# Recognition of MioC by a designed minibinder

The starting design was a 94-residue minibinder that rested two helices and parts of its strands and loops against MioC, an FMN-binding protein from Pasteurellaceae.

Target sequence: MQKHLCLITGSTLGGAEYVAEHLQEVLKTQEISTALLHGPSWAEVENEPAWLIVTSTHGAGELPENLQPLFAEIQSQNLDLSDRRFAVVGLGNSDYDLFCNAVNIISKILMEKGAKPICDPLKIDVLEVDDQEQYAEDWIPTFLQHF

Starting binder sequence: QREETINVTIDANNLTSEEFLDKMNAIARLDSEFRKARRENGAPKVTIKIKIIQKGVTAEFERANGDLRLLPKVDKKKAGPLIKLALALGKDAD

Co-folded model of the target and the binder:
């Protein structure tokens, strides 16, 4: 049975999308089917059982603008996500007080609705990481052990 | 060791915010492609220096490693709206 993963992205200036595109290529070599959605609505993801969310953090520690509507909708609805699994990859800059805070926000909202984390989130510090795509790829074996 | 710099100039005087962000996102894509070429083909590390000009004010940024960093020497009081947008997105390193 082929596993399926919905890649969901959010970023201010495009960084998360390119990490997710790279991970989609990597997952294809592992025979995992994927969908890749940039800033999707709830309707576009509501029937996807497993999510990999790749997101930057906006400068005030917030979700990127193209992810805010999705999580606002999830938070406002009386949803039961207990059959949903997720993992989060965050891009951030450790010079800011709220380093990768979008990861914390997303995890909190989803777990309050009953969703189950697949594994610990990955937080990528762009000050220390030369190649974000490779850094995320190197984490994929860990993710796959729990997926 | 192998390092290169590419200079890009954006004249923002007649751009909408959407057109400006499209250009900034195209540069973000190019940055990702340079990392891929370095990873796969041993190509040089490339830093993209971005000069944004609006209403006689110039702001300079570097894009590398997926980060957009402000270089010093912008008069933030005189900056036009698109330079101010870039400052907000790039997070002032000062």
């Amino acid at each position: 049975m082929q596993k399926h993963l919905c890649l969901i992205t959010g970023s201010t200036l495009g960084g998360a999308e390119y990490v997710a595109e790279h991970l989609q290529e990597v997952l294809k070599t592992q025979e995992i089917s994927t969908a890749l959605l940039h800033g999707p609505s709830w309707a576009e993801v509501e029937n996807e059982p497993a999510w990999l969310i790749v997101t930057s953090t906006h400068g005030a520690g917030e979700l990127p603008e193209n992810l805010q509507p999705l999580f606002a909708e999830i938070q406002s609805q009386n949803l039961d996500l207990s059959d949903r699994r997720f993992a989060v990859v965050g891009l951030g800059n450790s010079d800011y007080d709220l380093f990768c805070n979008a990861v914390n926000i997303i995890s909190k909202i989803l777990m309050e609705k009953g969703a189950k984390p697949i594994c610990d989130p990955l937080k990528i510090d762009v000050l220390e990481v030369d190649d974000q795509e490779q850094y995320a790829e190197d984490w994929i074996p860990t993710f796959l052990q729990h997926f | 060791q192998r390092e290169e710099t590419i200079n890009v100039t954006i004249d923002a005087n007649n751009l909408t915010s959407e057109e400006f962000l499209d250009k900034m996102n195209a540069i973000a894509r190019l940055d990702s492609e340079f990392r891929k070429a370095r990873r796969e083909n041993g190509a040089p590390k490339v830093t993209i220096k971005i000069k944004i000009i609006q209403k006689g004010v110039t702001a300079e940024f570097e894009r590398a490693n997926g980060d957009l960093r402000l270089l010093p020497k912008v008069d933030k009081k005189k900056a036009g709206p698109l330079i101010k947008l870039a400052l907000a997105l790039g997070k002032d390193a000062d």

Helix 1 of the binder supplied much of the interface. Its M24 lay against target L13, R29 and S32 met target Y18, and R35, R38 and R39 faced an acidic patch formed by target D130, D131 and E133. Binder K45 and N65 also reached D130, while binder D67 sat by target N93 and V126. From helix 2, L89 touched target T12 and L13, and K91 lay against target Y96.

All the complexes described here were computer models, and every binding outcome was predicted from them rather than measured. Each candidate carried one binder substitution and was compared with the best design so far, from which it was made.

## The charged face of helix 1

The first substitution, R39S, was predicted to be deleterious. The arginine had formed a salt bridge with target D131 and packed against both that residue and target Q134. With serine, the binder could not be placed with confidence, plausibly because this short, neutral side chain offered neither the reach nor the charge.

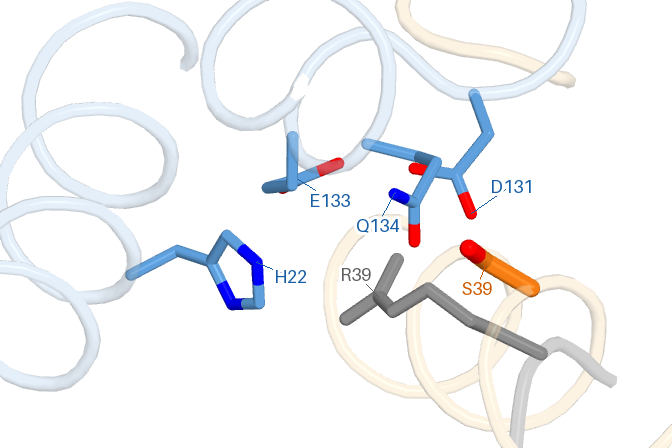
R39S laid onto the earlier pose, with the old side chain gray, the new one orange, and target H22, D131, E133 and Q134 blue. Each close-up shows one of several predicted models, with close polar atoms joined by dashes; some don't hold up in repeat predictions, and the text doesn't count them.

R29Y was also predicted to be deleterious. R29 had rested on target Y18 and paired with target E21, and the candidate had no reliable binding geometry. Tyrosine can in principle stack on another aromatic ring, but it could not replace the positive charge.

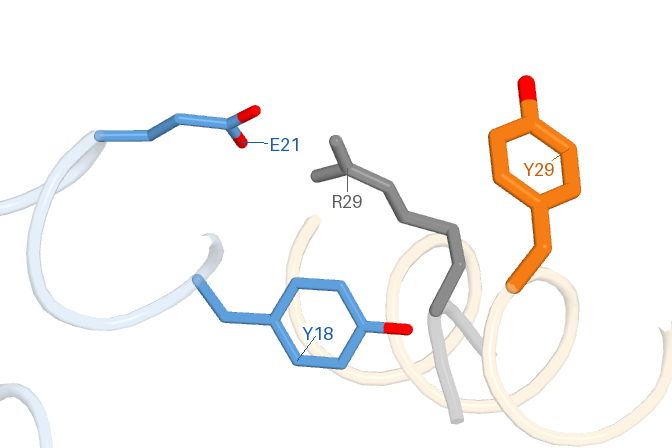
R29Y beside target Y18 and E21.

For R35Y the prediction was again deleterious, so the starting design was retained. The substitution removed a salt bridge to target E133 and left the binder's placement uncertain. A neutral ring was probably a poor partner for this cluster of carboxylates.

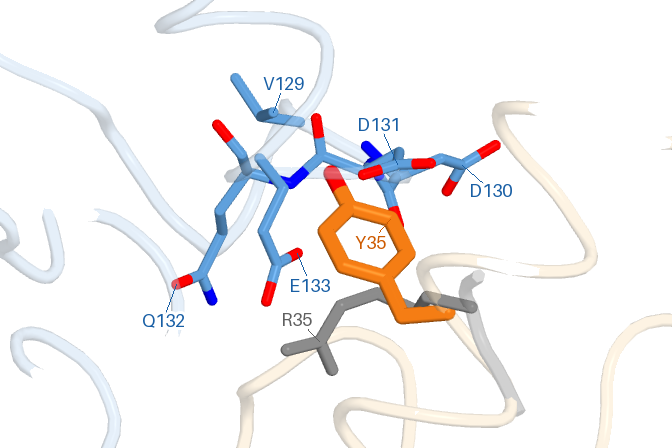
R35Y overlaid on the earlier pose, with target V129 through E133.

## The C-terminal end and the acidic patch

D94Q, at the binder's last residue, was predicted to be beneficial and was carried forward. The aspartate had made no persistent contact, whereas the glutamine packed against target N93 and Y96. Its extra length may have helped, as may the removal of a negative charge near an acidic target.

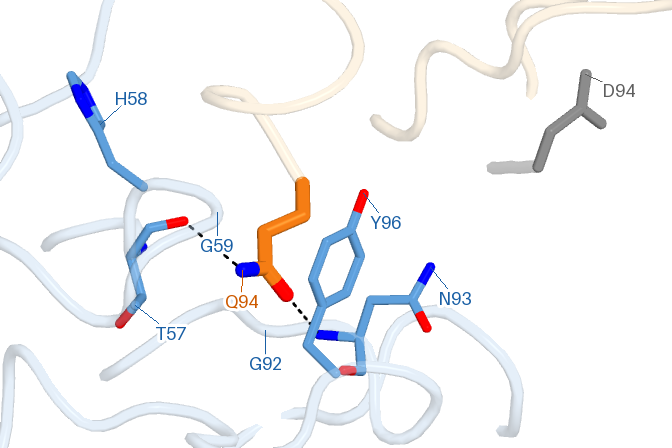
D94Q with the old binder laid onto the new pose, near target T57, H58, G59, G92, N93 and Y96.

In a binder loop, N65D was predicted to be strongly deleterious. The asparagine had lain against target D130, and the aspartate candidate found no dependable pose. Because the two side chains are almost identical in shape, repulsion between neighboring carboxylates was the likely cause.

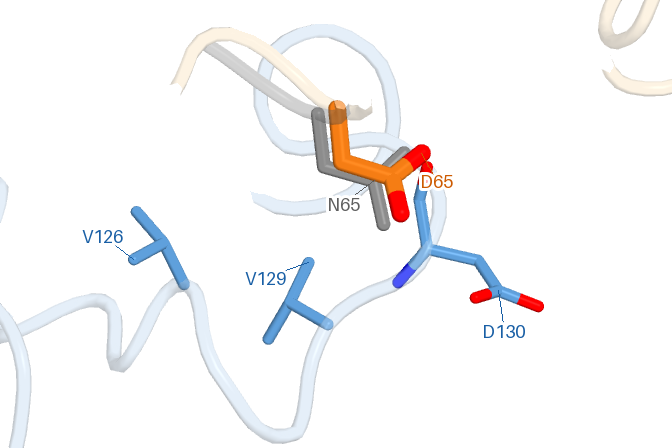
N65D overlaid on the earlier pose, with target V126, V129 and D130.

The next candidate, R39M in helix 1, received a strongly deleterious prediction. The arginine's contacts with target D131 and Q134 gave way to an ill-defined complex. Methionine retains much of arginine's length, so this result and that of serine together suggested that the position needed the charged group.

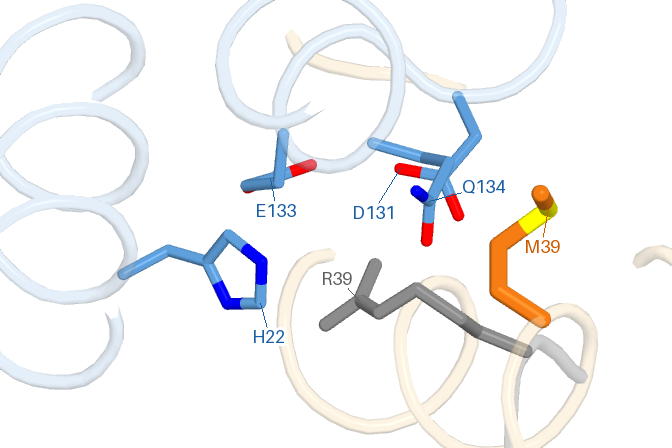
R39M overlaid on the earlier pose, with target H22, D131, E133 and Q134.

G90A, in helix 2, was predicted to be beneficial and joined D94Q in the best design so far. Glycine had no lasting contact, and alanine only grazed target Y96. Elsewhere, binder R29 gained a backbone hydrogen bond to target Y18, while binder R63 lost its bond to the backbone of target L13. With so little direct contact, the benefit may have come from steadying the helix, since glycine leaves a backbone unusually flexible.

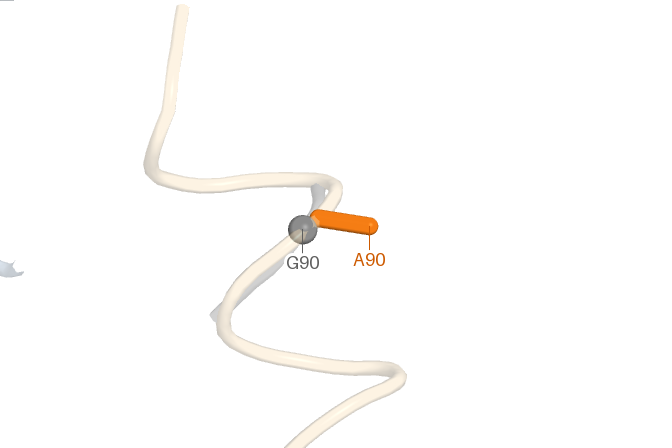
G90A, with no target residue close enough to be drawn.

## Opposite target Y18

R29L was predicted to be strongly deleterious. Arginine had combined packing and a backbone hydrogen bond to target Y18 with a salt bridge to target E21, and leucine yielded no trustworthy placement. As with tyrosine, a surface for packing apparently could not stand in for a long, positively charged side chain.

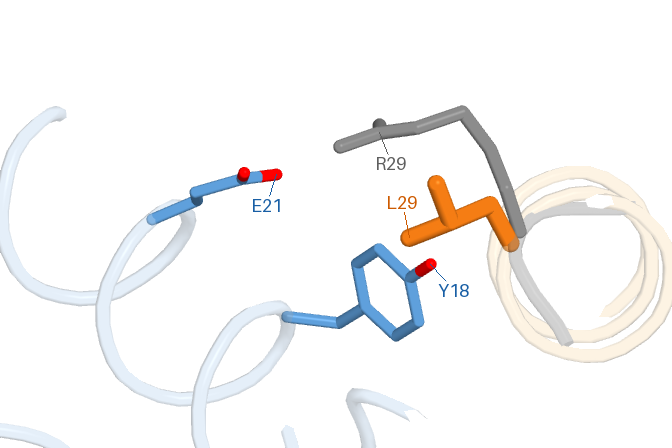
R29L overlaid on the earlier pose, with target Y18 and E21.

One helical turn along, S32Y was predicted to be neutral, and serine was kept. Tyrosine preserved the contact with target Y18 and extended to target E133, while binder N65 gained hydrogen bonds to the backbone of target V126 and V129. The site evidently had room for a ring, but the added contacts brought no computed advantage.

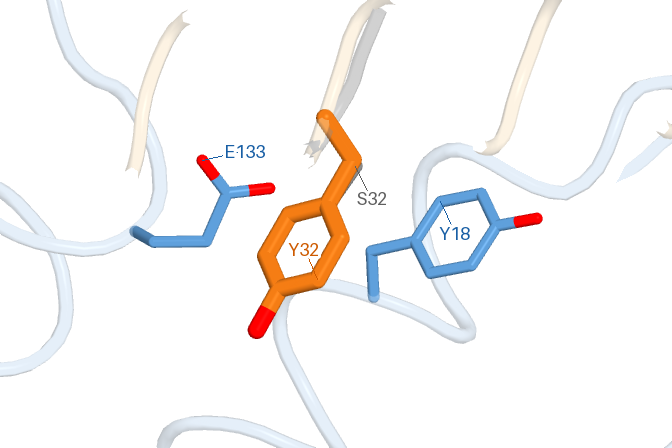
S32Y beside target Y18 and E133.

## Around target V126, L13 and Y18

D67A, in strand 4, was predicted to be beneficial and was adopted. Aspartate had packed against target V126, whereas alanine only brushed V126 and L127. In helix 1, R35 gained packing against target D131 and R39 gained a salt bridge to target E133, although binder E40 came close to the like charge of target E25. Removing a carboxylate from beside hydrophobic residues, near the acidic patch, may have outweighed the reduced local contact.

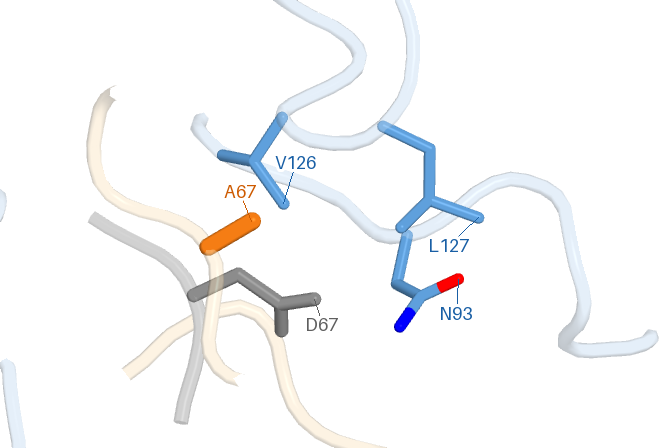
D67A beside target N93, V126 and L127.

The prediction for N25R, in helix 1, was beneficial, and this candidate became the best design so far. Arginine kept the packing that asparagine had made against target L13 and added a hydrogen bond to the backbone of target T12. Its longer side chain probably brought a donor within reach of the loop, and its charge may have suited the target's overall acidity.

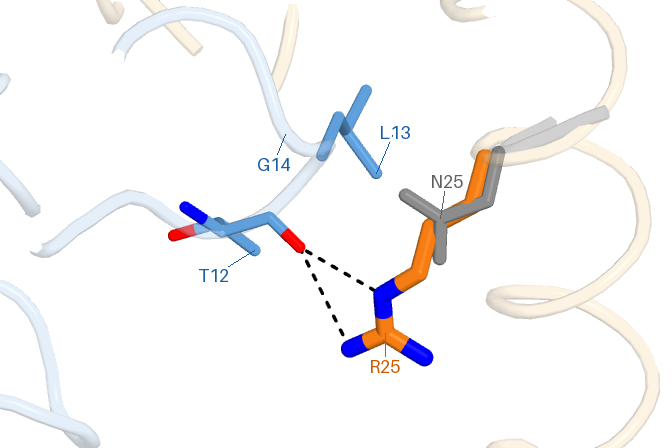
N25R beside target T12, L13 and G14.

R63K, in strand 3, was predicted to be neutral and was not retained. By this stage the arginine made only glancing contact with target L13, and lysine made none consistently. Binder Q94 also lost a backbone hydrogen bond to target S11, without evident cost. The position seemed peripheral enough to accept either basic residue.

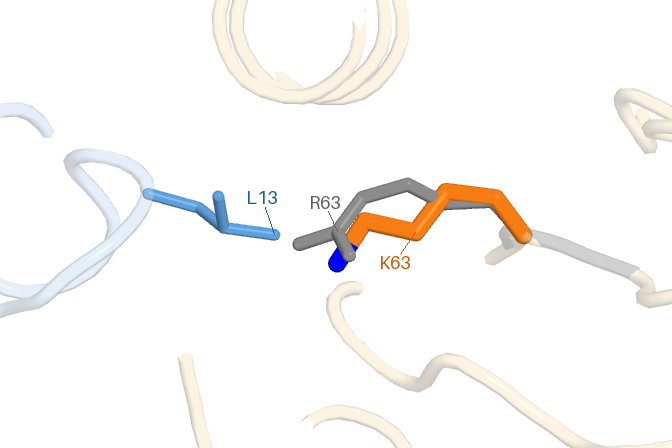
R63K beside target L13.

Back in helix 1, S32I was predicted to be strongly deleterious. Isoleucine packed against target Y18 as serine had, but contacts disappeared elsewhere: the salt bridge from binder K36 to target E25, and the backbone hydrogen bonds from binder A93 and Q94 to target S56 and S11, respectively. Size alone was an unlikely cause, because tyrosine had been tolerated in an earlier design. Isoleucine branches next to the backbone, and bulk at that point may have shifted how the helix sat.

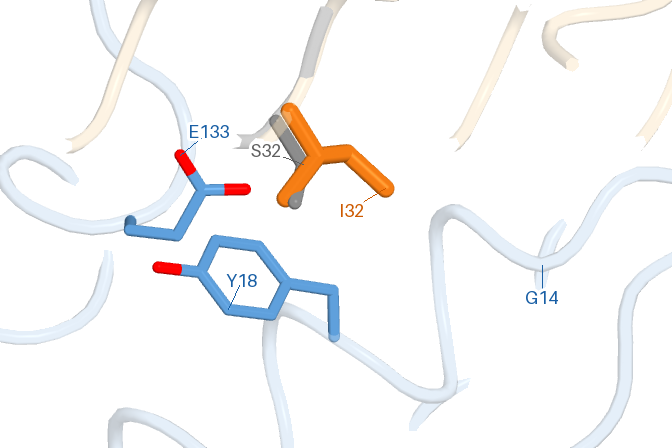
S32I beside target G14, Y18 and E133.

## The end of helix 2 and the tail

A90S gave a neutral prediction, and alanine stayed. Both side chains made only faint contact with target N93 and Y96. Their equivalence fitted the idea that the earlier gain here came from replacing a flexible glycine.

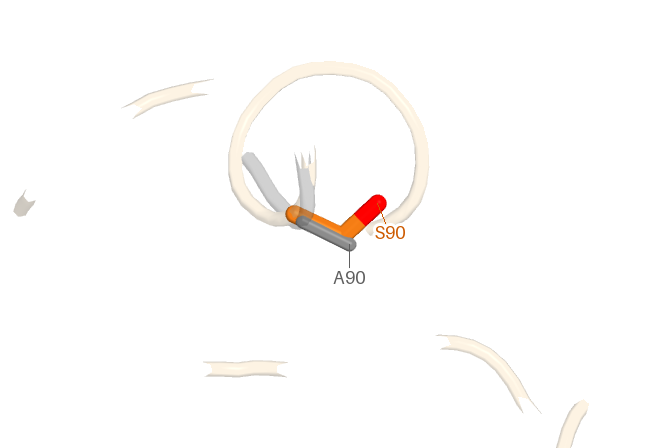
A90S, with no target residue near enough to appear.

In the tail, A93L was predicted to be deleterious. Alanine had nestled against target L91, G92 and V126 while its backbone bonded to target S56. Leucine kept the contacts with G92 and V126 but lost those with L91 and S56, suggesting that the larger side chain kept the tail from seating closely.

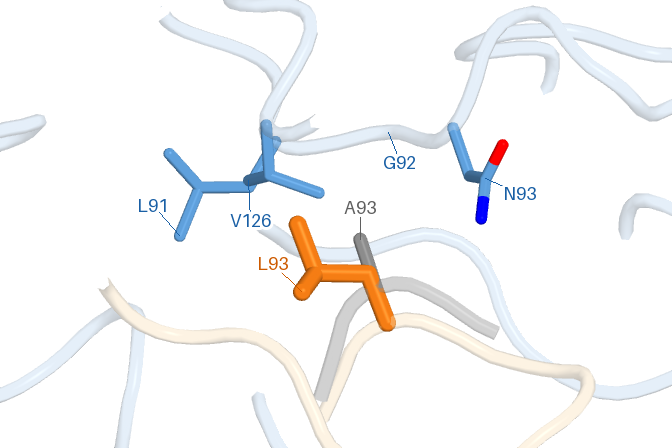
A93L beside target L91, G92, N93 and V126.

K91I, in helix 2, was predicted to be neutral, so lysine remained. Isoleucine preserved the packing against target Y96 and added a backbone hydrogen bond to target N93. Binder G66 gained a backbone bond to target Q132, while binder A93 lost its bond to target S56. Aliphatic contact with the ring seemed to matter more here than charge.

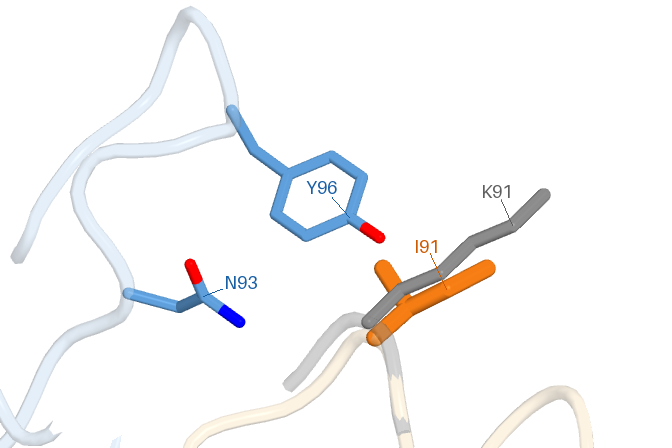
K91I beside target N93 and Y96.

## The interface as a whole

The best design overall combined D94Q, G90A, D67A and N25R. Together these were predicted to be strongly beneficial relative to the start, and the interface was modelled with confidence.

Final binder sequence: QREETINVTIDANNLTSEEFLDKMRAIARLDSEFRKARRENGAPKVTIKIKIIQKGVTAEFERANGALRLLPKVDKKKAGPLIKLALALAKDAQ

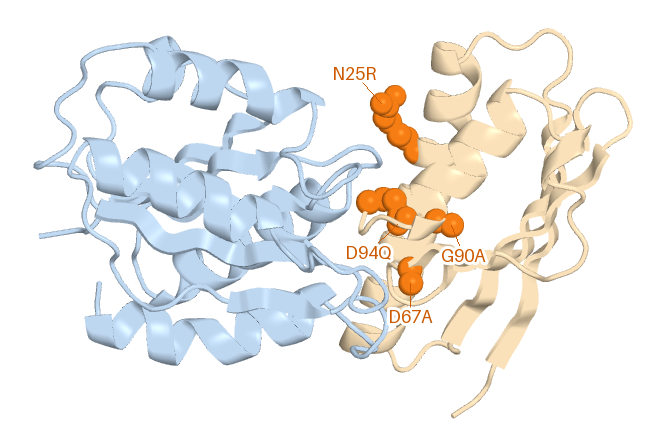
The final complex, with the target pale blue, the binder pale orange, and side chains that differ from the start as orange spheres.

In this model the binder's tail lay among the target's loops. D92 hydrogen-bonded to target H58 and the backbone of G59, and A93 fitted against target L91, G92 and V126. Q94, first seen against target N93 and Y96, now used its backbone to bond with target S11 through G15. Nearby, binder M24, R25, A28 and L89 gathered around target L13.

The predictions favored a binder with a positively charged helix: arginines at 35 and 39 for the acidic patch, at 25 for target T12 and L13, and at 29 against target Y18. The salt bridge from R29 to target E21 was absent from the final model, so that pairing may not fully explain the preference. Binder K36, R38 and the residues at 24, 28, 89 and 92 also made contacts, but were never varied.

Elsewhere, the predictions favored neutral amides at binder positions 65 and 94, alanine at 67 and 93, and alanine or serine over glycine at 90. They tolerated serine or tyrosine at 32, either arginine or lysine at 63, and lysine or isoleucine at 91. They weighed against uncharged replacements at 29, 35 and 39, branching close to the backbone at 32, added bulk at 93, and aspartate at 65, 67 or 94.